# Varying a nanobody against a TetR family regulator

The target is a TetR family transcriptional regulator from Gammaproteobacteria.

Target sequence: MTTQSQESRRIVASLAHRVGPNADSARIAQALATTLQDMDAALAPIIGNQGVVALYRRSLHLCTARHPQFAATCASVPASMDVLALGSVLVEQSDADALLFSEVMLTIFYELLTTLIGPSLTARLLRDVWGPSLSDTPSQEISP

Starting nanobody, numbered sequentially along the chain: EVQLVESGGGLVQAGGSLRLSCVASGIDVENGIIAWYRQPPGNERDWVATIFSEFTNYADSVKGRFTVSRDNAKNTLYLQMNSLEPEDTATYYCWDFMGDIWGQGTLVTVSS

Modelled complex:
């Protein structure tokens, strides 16, 4: 709970940093798409493309189950992790709904990854996806 | 429709070995994403190991002692547990990630 709750707050803060204050749904959609692309790049070499797609599909399912207000949104998004199609769906949402959906999706994705590969590997693989946001030194963030 | 049945648990002395089985139906273990978890008495379920496709990983506490494998012809996953310690005492479960389905578990007791 505490470690997972701490990571959820870090994910939310990283997304907030990427979108900035008063972001519209288009900016939010772009931030989510960029974040998902960064996660795919970090994870695919380790768990394979099939593993990343499985996490994405399971995340969409749980998003609908836990937040029924997003059922129509999730039904419109292809299960193939098509970030352009996802962005097109989100720009049709209110700014508040686009932001909440993005936070929920990323949080669920992280939780599911932890259940599959364990917390230590999850944290290491995704460090650079959100590590340079609010918790890091702002002058320079060079990942190895 | 997906069912997972664990077996092979029992009482074993510290330093001993045991092999657990997870027989699947409704899903192919070859293409499935399945993990082993364990629940020590009075505690929460802890991740033990995962195998799917080309990926395997283990909890730090079992690395080097536990090995996951599968037999696609029998649609079965295995957990080979060596150098068992009393701290390995737990009910062991396999878990289907896509269906969120748990087996009923098999008890392993490691005596000192």
């Amino acid at each position: 709970m505490t470690t997972q709750s701490q990571e959820s707050r870090r994910i939310v803060a990283s997304l907030a940093h990427r979108v900035g204050p008063n972001a519209d749904s288009a900016r939010i959609a772009q931030a989510l798409a960029t974040t998902l692309q960064d996660m795919d790049a970090a994870l695919a070499p380790i768990i394979g493309n099939q593993g990343v797609v499985a996490l994405y599909r399971r995340s969409l399912h749980l998003c609908t189950a836990r937040h029924p207000q997003f059922a129509a949104t999730c039904a419109s998004v292809p299960a193939s992790m098509d970030v352009l199609a996802l962005g097109s769906v989100l720009v049709e949402q209110s700014d508040a709904d686009a932001l909440l959906f993005s936070e929920v999706m990323l949080t669920i994705f992280y939780e599911l990854l932890t259940t599959l590969i364990g917390p230590s590997l999850t944290a290491r693989l995704l460090r650079d996806v959100w590590g340079p946001s609010l918790s890091d030194t702002p002058s320079q963030e060079i990942s190895p | 429709e997906v069912q997972l049945v664990e077996s092979g648990g029992g009482l074993v002395q510290a330093g001993g070995s045991l092999r657990l089985s997870c027989v699947a139906s409704g899903i192919d273990v070859e293409n499935g994403i399945i993990a082993w978890y364990r629940q020590p008495p009075g505690n929460e379920r802890d991740w033990v190991a995962t195998i799917f496709s080309e990926f395997t990983n283990y909890a730090d506490s079992v690395k080097g002692r536990f090995t996951v494998s599968r037999d696609n012809a029998k649609n079965t996953l295995y957990l080979q547990m060596n150098s068992l310690e009393p701290e390995d005492t737990a009910t062991y479960y396999c878990w289907d990630f896509m269906g969120d389905i748990w087996g009923q578990g098999t008890l392993v007791t490691v005596s000192s």

All structures and binding effects here are computed predictions that only experiments could confirm.

## Step 1: I33W/F55I/N57S

With I33W/F55I/N57S, computed binding goes down sharply. In the starting binder, I33 in CDR1 touches target L116. In CDR2, F55 covers a hydrophobic patch of target I46, I47, I117 and L121, while N57 hydrogen-bonds to the target's I117 backbone. The variant cannot be placed reliably, and no single change can be blamed. The starting design remains the incumbent.

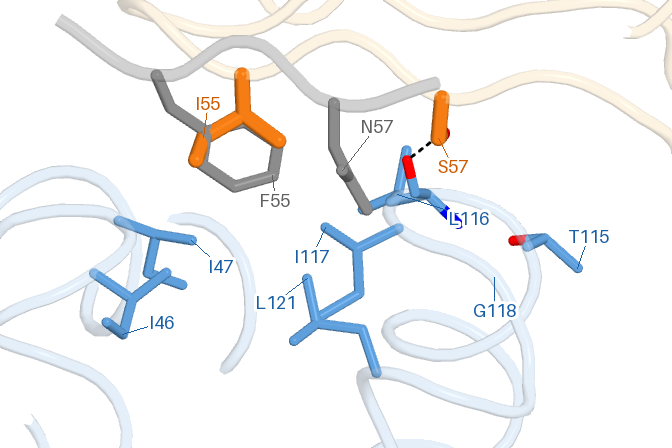
F55I and N57S near target I46, I47 and I117, with old side chains gray, new ones orange and target residues blue. Only one of the repeated predictions is pictured each time, with dashes for its possible hydrogen bonds; only those that persist from model to model count as bonds in the text.

## Step 2: I33V

I33V in CDR1 is predicted to diminish binding. Both side chains touch target L116, so the contacts offer no clear explanation. Valine, one carbon smaller, may simply fit less snugly.

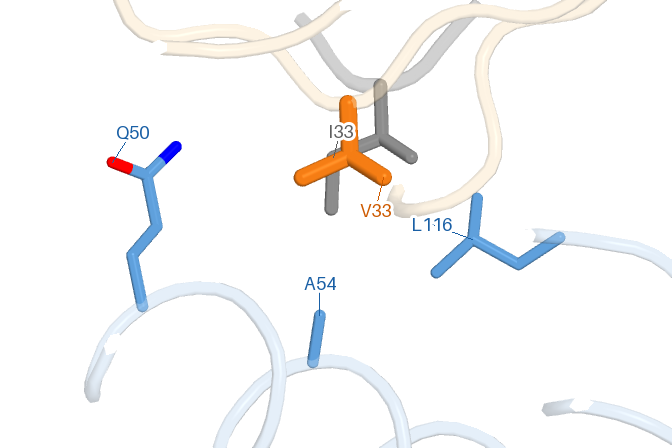
I33V beside target Q50, A54 and L116.

## Step 3: W95S

Computed binding goes down with W95S in CDR3. The tryptophan rests against target T115, whereas serine makes no lasting contact. The binder shifts: its T50 and N57 find new hydrogen bonds to the target backbone, but framework Y37 loses its bond to T115, and W47 leaves target I117 and G118. The bulky indole probably helps seat the binder.

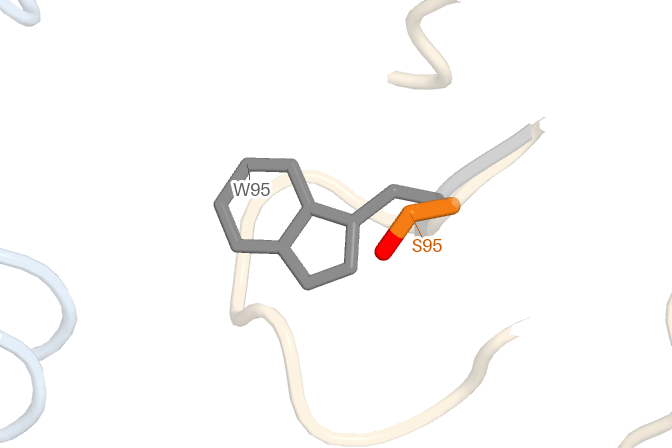
W95S, with the old binder superimposed on the new pose.

## Step 4: F97V

F97V, also in CDR3, is predicted to diminish binding greatly. Binder F97 sits among target A54, L55, R58, L112 and L116, and its backbone hydrogen-bonds to R58. The variant has no dependable pose, plausibly because a short, branched side chain cannot span this pocket between helices.

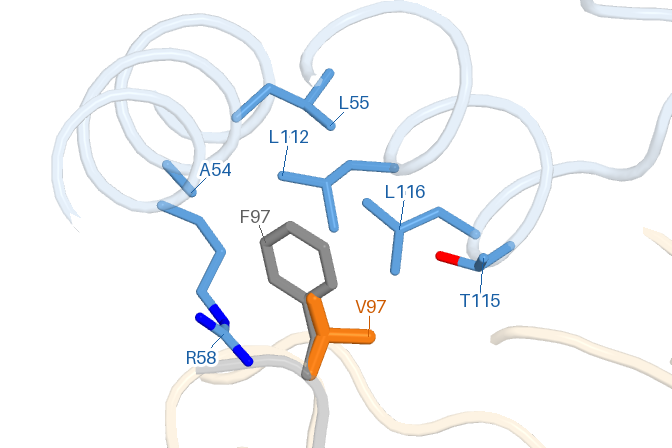
F97V overlaid on the earlier pose, among target A54, L55, R58, L112 and L116.

## Step 5: F52Y/S53L/F97I

Combining F52Y/S53L/F97I sends computed binding down. The binder docks differently, and its CDR2 residue 52 trades target I47 and G51 for I117. Binder position 53 makes no steady contact before or after, and I97 keeps only target L55 and L116. A poorly filled pocket may contribute, though the effects cannot be separated.

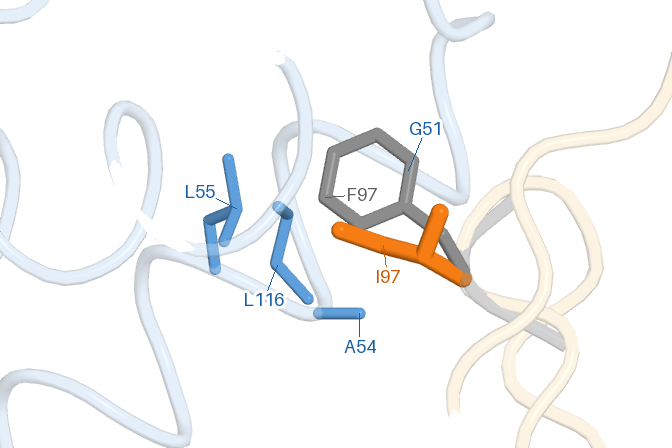
F97I near target L55 and L116, with the old binder superimposed on the new pose.

## Step 6: M98D

Computed binding drops steeply with M98D in CDR3. The methionine lies against target A54, while the aspartate variant has no convincing placement. Its short side chain may hold a charge too close to that nonpolar surface.

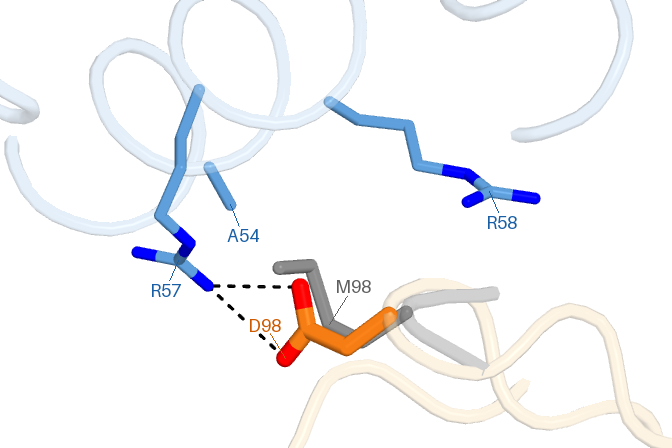
M98D beside target A54, R57 and R58.

## Step 7: F97D

The change F97D is predicted to diminish binding severely. The ring that fills the target pocket is gone, and no reliable pose emerges. Although target R58 is nearby, burying a carboxylate among leucines probably costs more than the charge attraction repays.

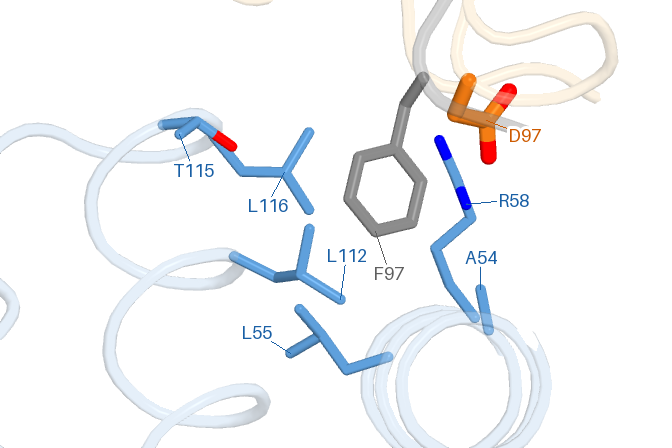
F97D overlaid on the earlier pose, near target L55, R58, L112 and L116.

## Step 8: T50D/F52L/F97W

Under T50D/F52L/F97W, computed binding goes down. Binder T50 in CDR2 touches target L116 and hydrogen-bonds to its backbone, while F52 and F97 supply aromatic packing. The variant's pose is uncertain. A charge beside L116 could be costly, but so could altering either ring.

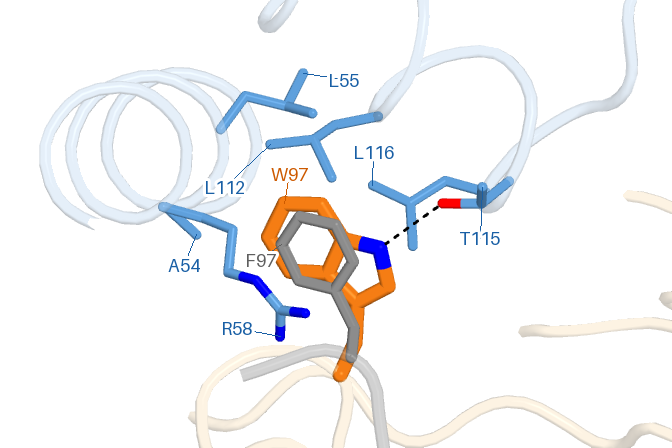
F97W among target A54, L55, R58, L112 and L116.

## Step 9: F97Y

F97Y takes computed binding far down. Tyrosine adds only a hydroxyl, yet the variant cannot be positioned with confidence. The target's leucine-lined pocket may have neither room nor a partner for that polar tip.

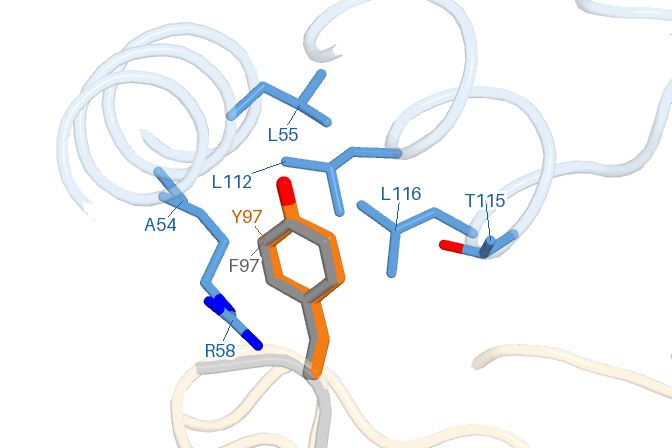
F97Y overlaid on the earlier pose, near target L55, R58, L112 and L116.

## Step 10: F52I

Computed binding is essentially unchanged by F52I. Isoleucine keeps the contact with target I47 and exchanges G51 for L116, suggesting that a hydrophobic side chain here need not be aromatic. The incumbent keeps F52.

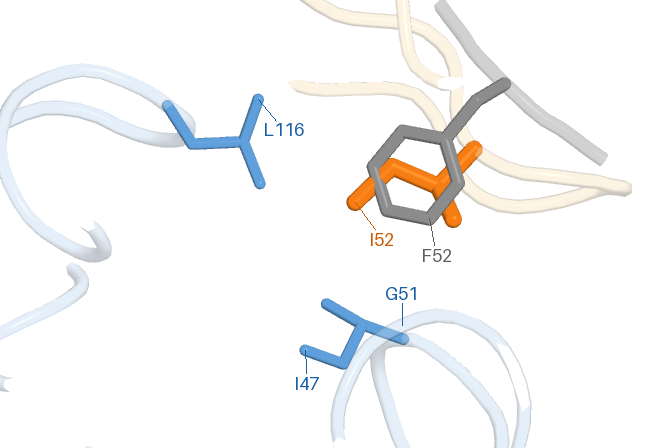
F52I beside target I47, G51 and L116.

## Step 11: F55H

F55H in CDR2 is predicted to boost binding. Histidine keeps only target I47 from the patch that phenylalanine covers. Meanwhile binder W47 gains packing against target L116, and binder N57 now leans on I117 instead of bonding to its backbone. These trades do not clearly explain the gain, though a smaller, more polar ring may let its neighbors settle. The F55H variant becomes the incumbent.

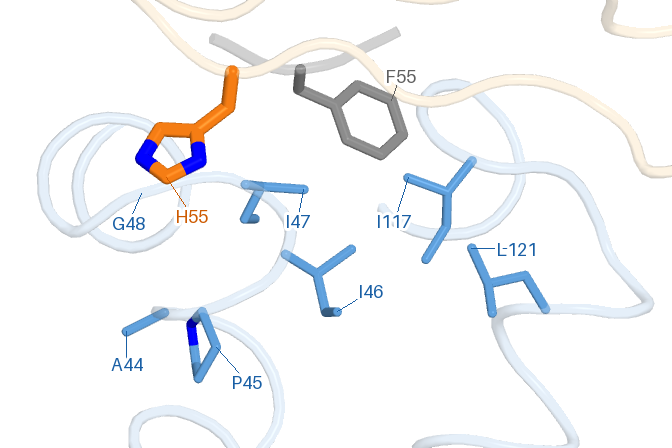
F55H near target I46, I47, I117 and L121.

## Step 12: F97L

Adding F97L to the new incumbent drives computed binding sharply down. In a different pose, leucine touches target I47, G51, L55 and L116, giving up A54, L112 and both interactions with R58. Hydrophobicity alone seems insufficient, and the flat ring's shape probably matters.

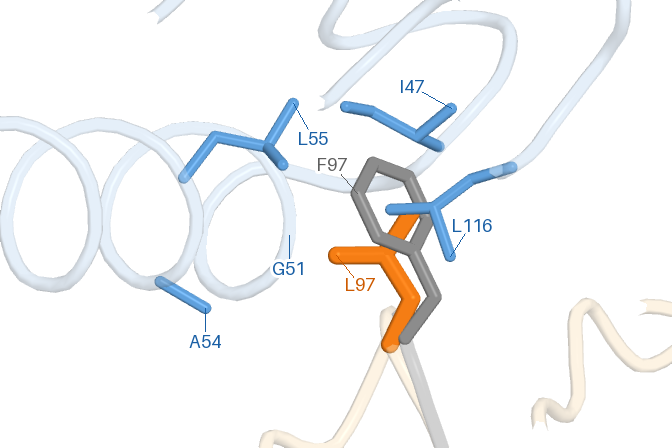
F97L near target I47, G51, L55 and L116, with the old binder superimposed on the new pose.

## Step 13: F52D

With F52D, computed binding falls a long way. The incumbent's F52 lies against target I47 and L116, and the variant has no trustworthy pose. Since isoleucine is tolerated at this position, the likely problem is putting a charge against those hydrocarbon side chains.

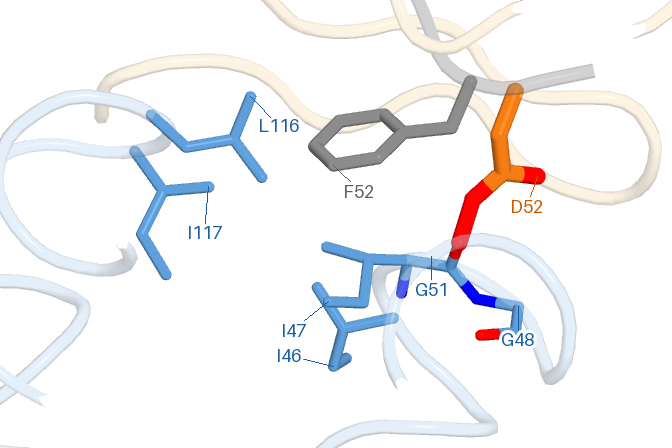
F52D near target I47, G51, L116 and I117.

## Step 14: N57F

N57F in CDR2 is predicted to boost binding greatly. The asparagine touches target I117 and hydrogen-bonds to the I46 backbone. Phenylalanine instead covers I46, I47, I117 and L121, the patch originally occupied by binder F55, while H55 picks up a hydrogen bond to the I46 backbone.

The two binder positions have effectively swapped roles, and the ring probably buries the patch better from position 57. The incumbent now carries F55H/N57F.

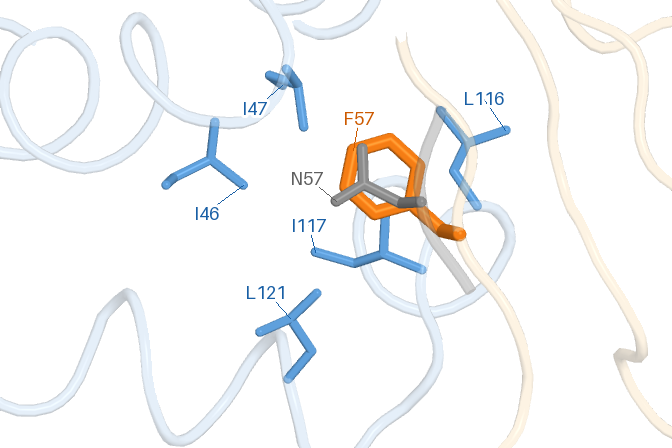
N57F among target I46, I47, I117 and L121.

## Step 15: F97Y

On this background, F97Y is again predicted to diminish binding greatly. Tyrosine stays in the pocket and hydrogen-bonds to the target's A54 backbone, but loses the L55 contact and the bond to R58. Binder M98 also leaves target R58, while D100 gains a salt bridge to it. The new polar interactions apparently cannot make up for the disturbed fit.

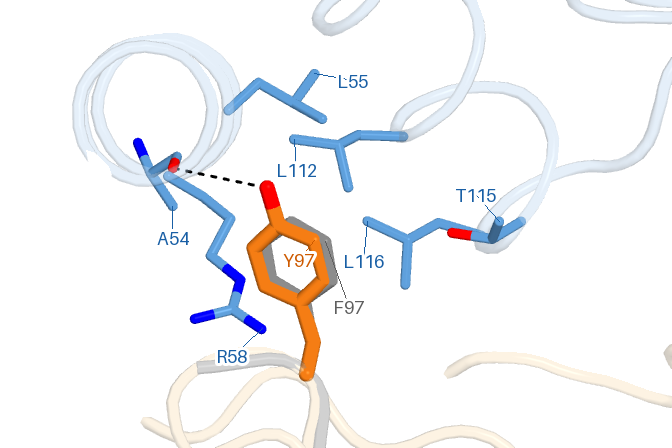
F97Y among target A54, L55, R58, L112 and L116.

## Step 16: E54S/H55N/M98E

Computed binding goes up with E54S/H55N/M98E. Binder position 54 has no steady contact in either form. N55 keeps the hydrogen bond to the target's I46 backbone but drops the I47 contact, and binder F52 gains packing against L116 and I117. E98 still touches target A54 and trades packing against R58 for a salt bridge with target R57.

Glutamate is longer than the aspartate of step 6, so it may carry its charge past A54 to the arginine. Nothing isolates that contribution, however, and all three changes enter the incumbent.

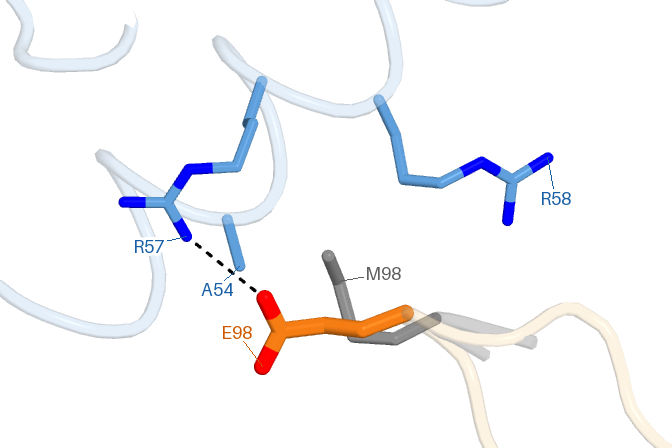
M98E beside target A54, R57 and R58.

## Step 17: F97W

By itself, F97W is predicted to diminish binding. Tryptophan retains the phenylalanine's contacts and adds a hydrogen bond to target T115. However, binder F52 loses target I117, and binder E98 loses A54. The larger ring may fit only by nudging other parts of the binder away.

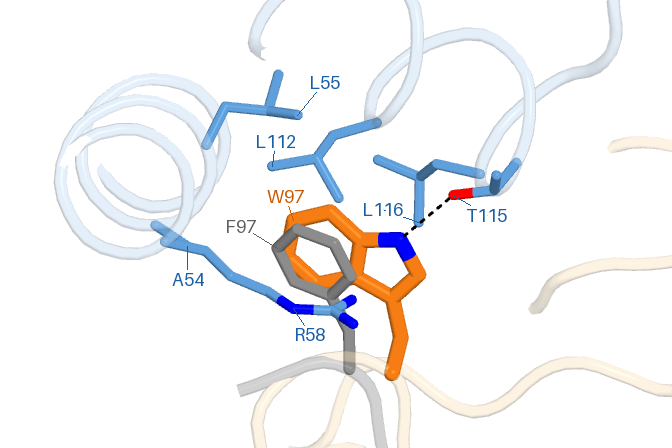
F97W near target A54, R58, L112, T115 and L116.

## Step 18: D100W

D100W in CDR3 brings computed binding down. The aspartate lies against target R58, and tryptophan reaches L112 as well. Binder W95 gains target L116, but the backbone hydrogen bond to R58 moves from binder F97 to E98. That rearrangement, or losing a negative charge beside the arginine, may outweigh the extra packing. The incumbent keeps D100.

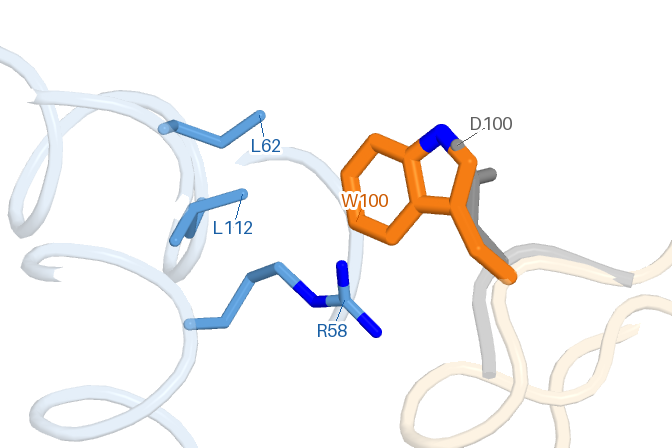
D100W near target R58, L62 and L112.

## The final design

The best design is the incumbent from step 16, carrying E54S/F55N/N57F/M98E relative to the start. Its computed binding is far higher than the starting design's, and its interface is modelled with confidence.

Final sequence: EVQLVESGGGLVQAGGSLRLSCVASGIDVENGIIAWYRQPPGNERDWVATIFSSNTFYADSVKGRFTVSRDNAKNTLYLQMNSLEPEDTATYYCWDFEGDIWGQGTLVTVSS

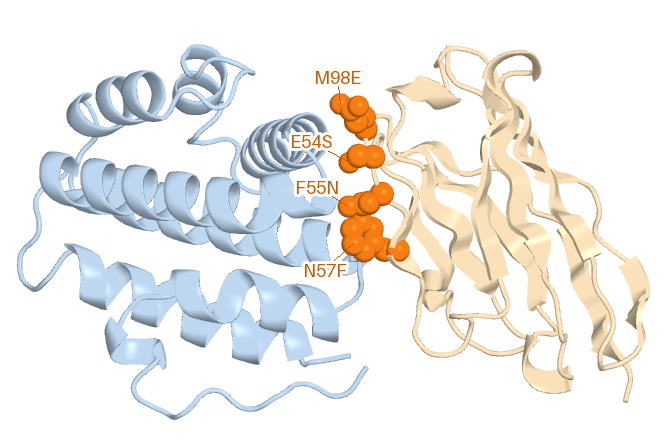
The final complex, with the target pale blue, the binder pale orange and side chains that differ from the start as orange spheres.

## What this target wants

The predictions favor two phenylalanines on the binder: F97 in the pocket formed by target A54, L55, R58, L112 and L116, and F57 over target I46, I47, I117 and L121. Around them they favor a hydrophobic residue at binder position 52 and the bulk of I33 and W95. Binder Y37, W47 and T50 hydrogen-bond to the target backbone at T115 and L116, although none is varied alone.

Histidine or asparagine at binder position 55 can bond to the target's I46 backbone. Acidic E98 and D100 appear to suit target R57 and R58, with the support for E98 coming only from a combined change.

The predictions argue against aliphatic, acidic or larger aromatic replacements for binder F97, aspartate at 52 or 98, and tryptophan at 100. Added contacts do not reliably raise computed binding when they disturb existing ones.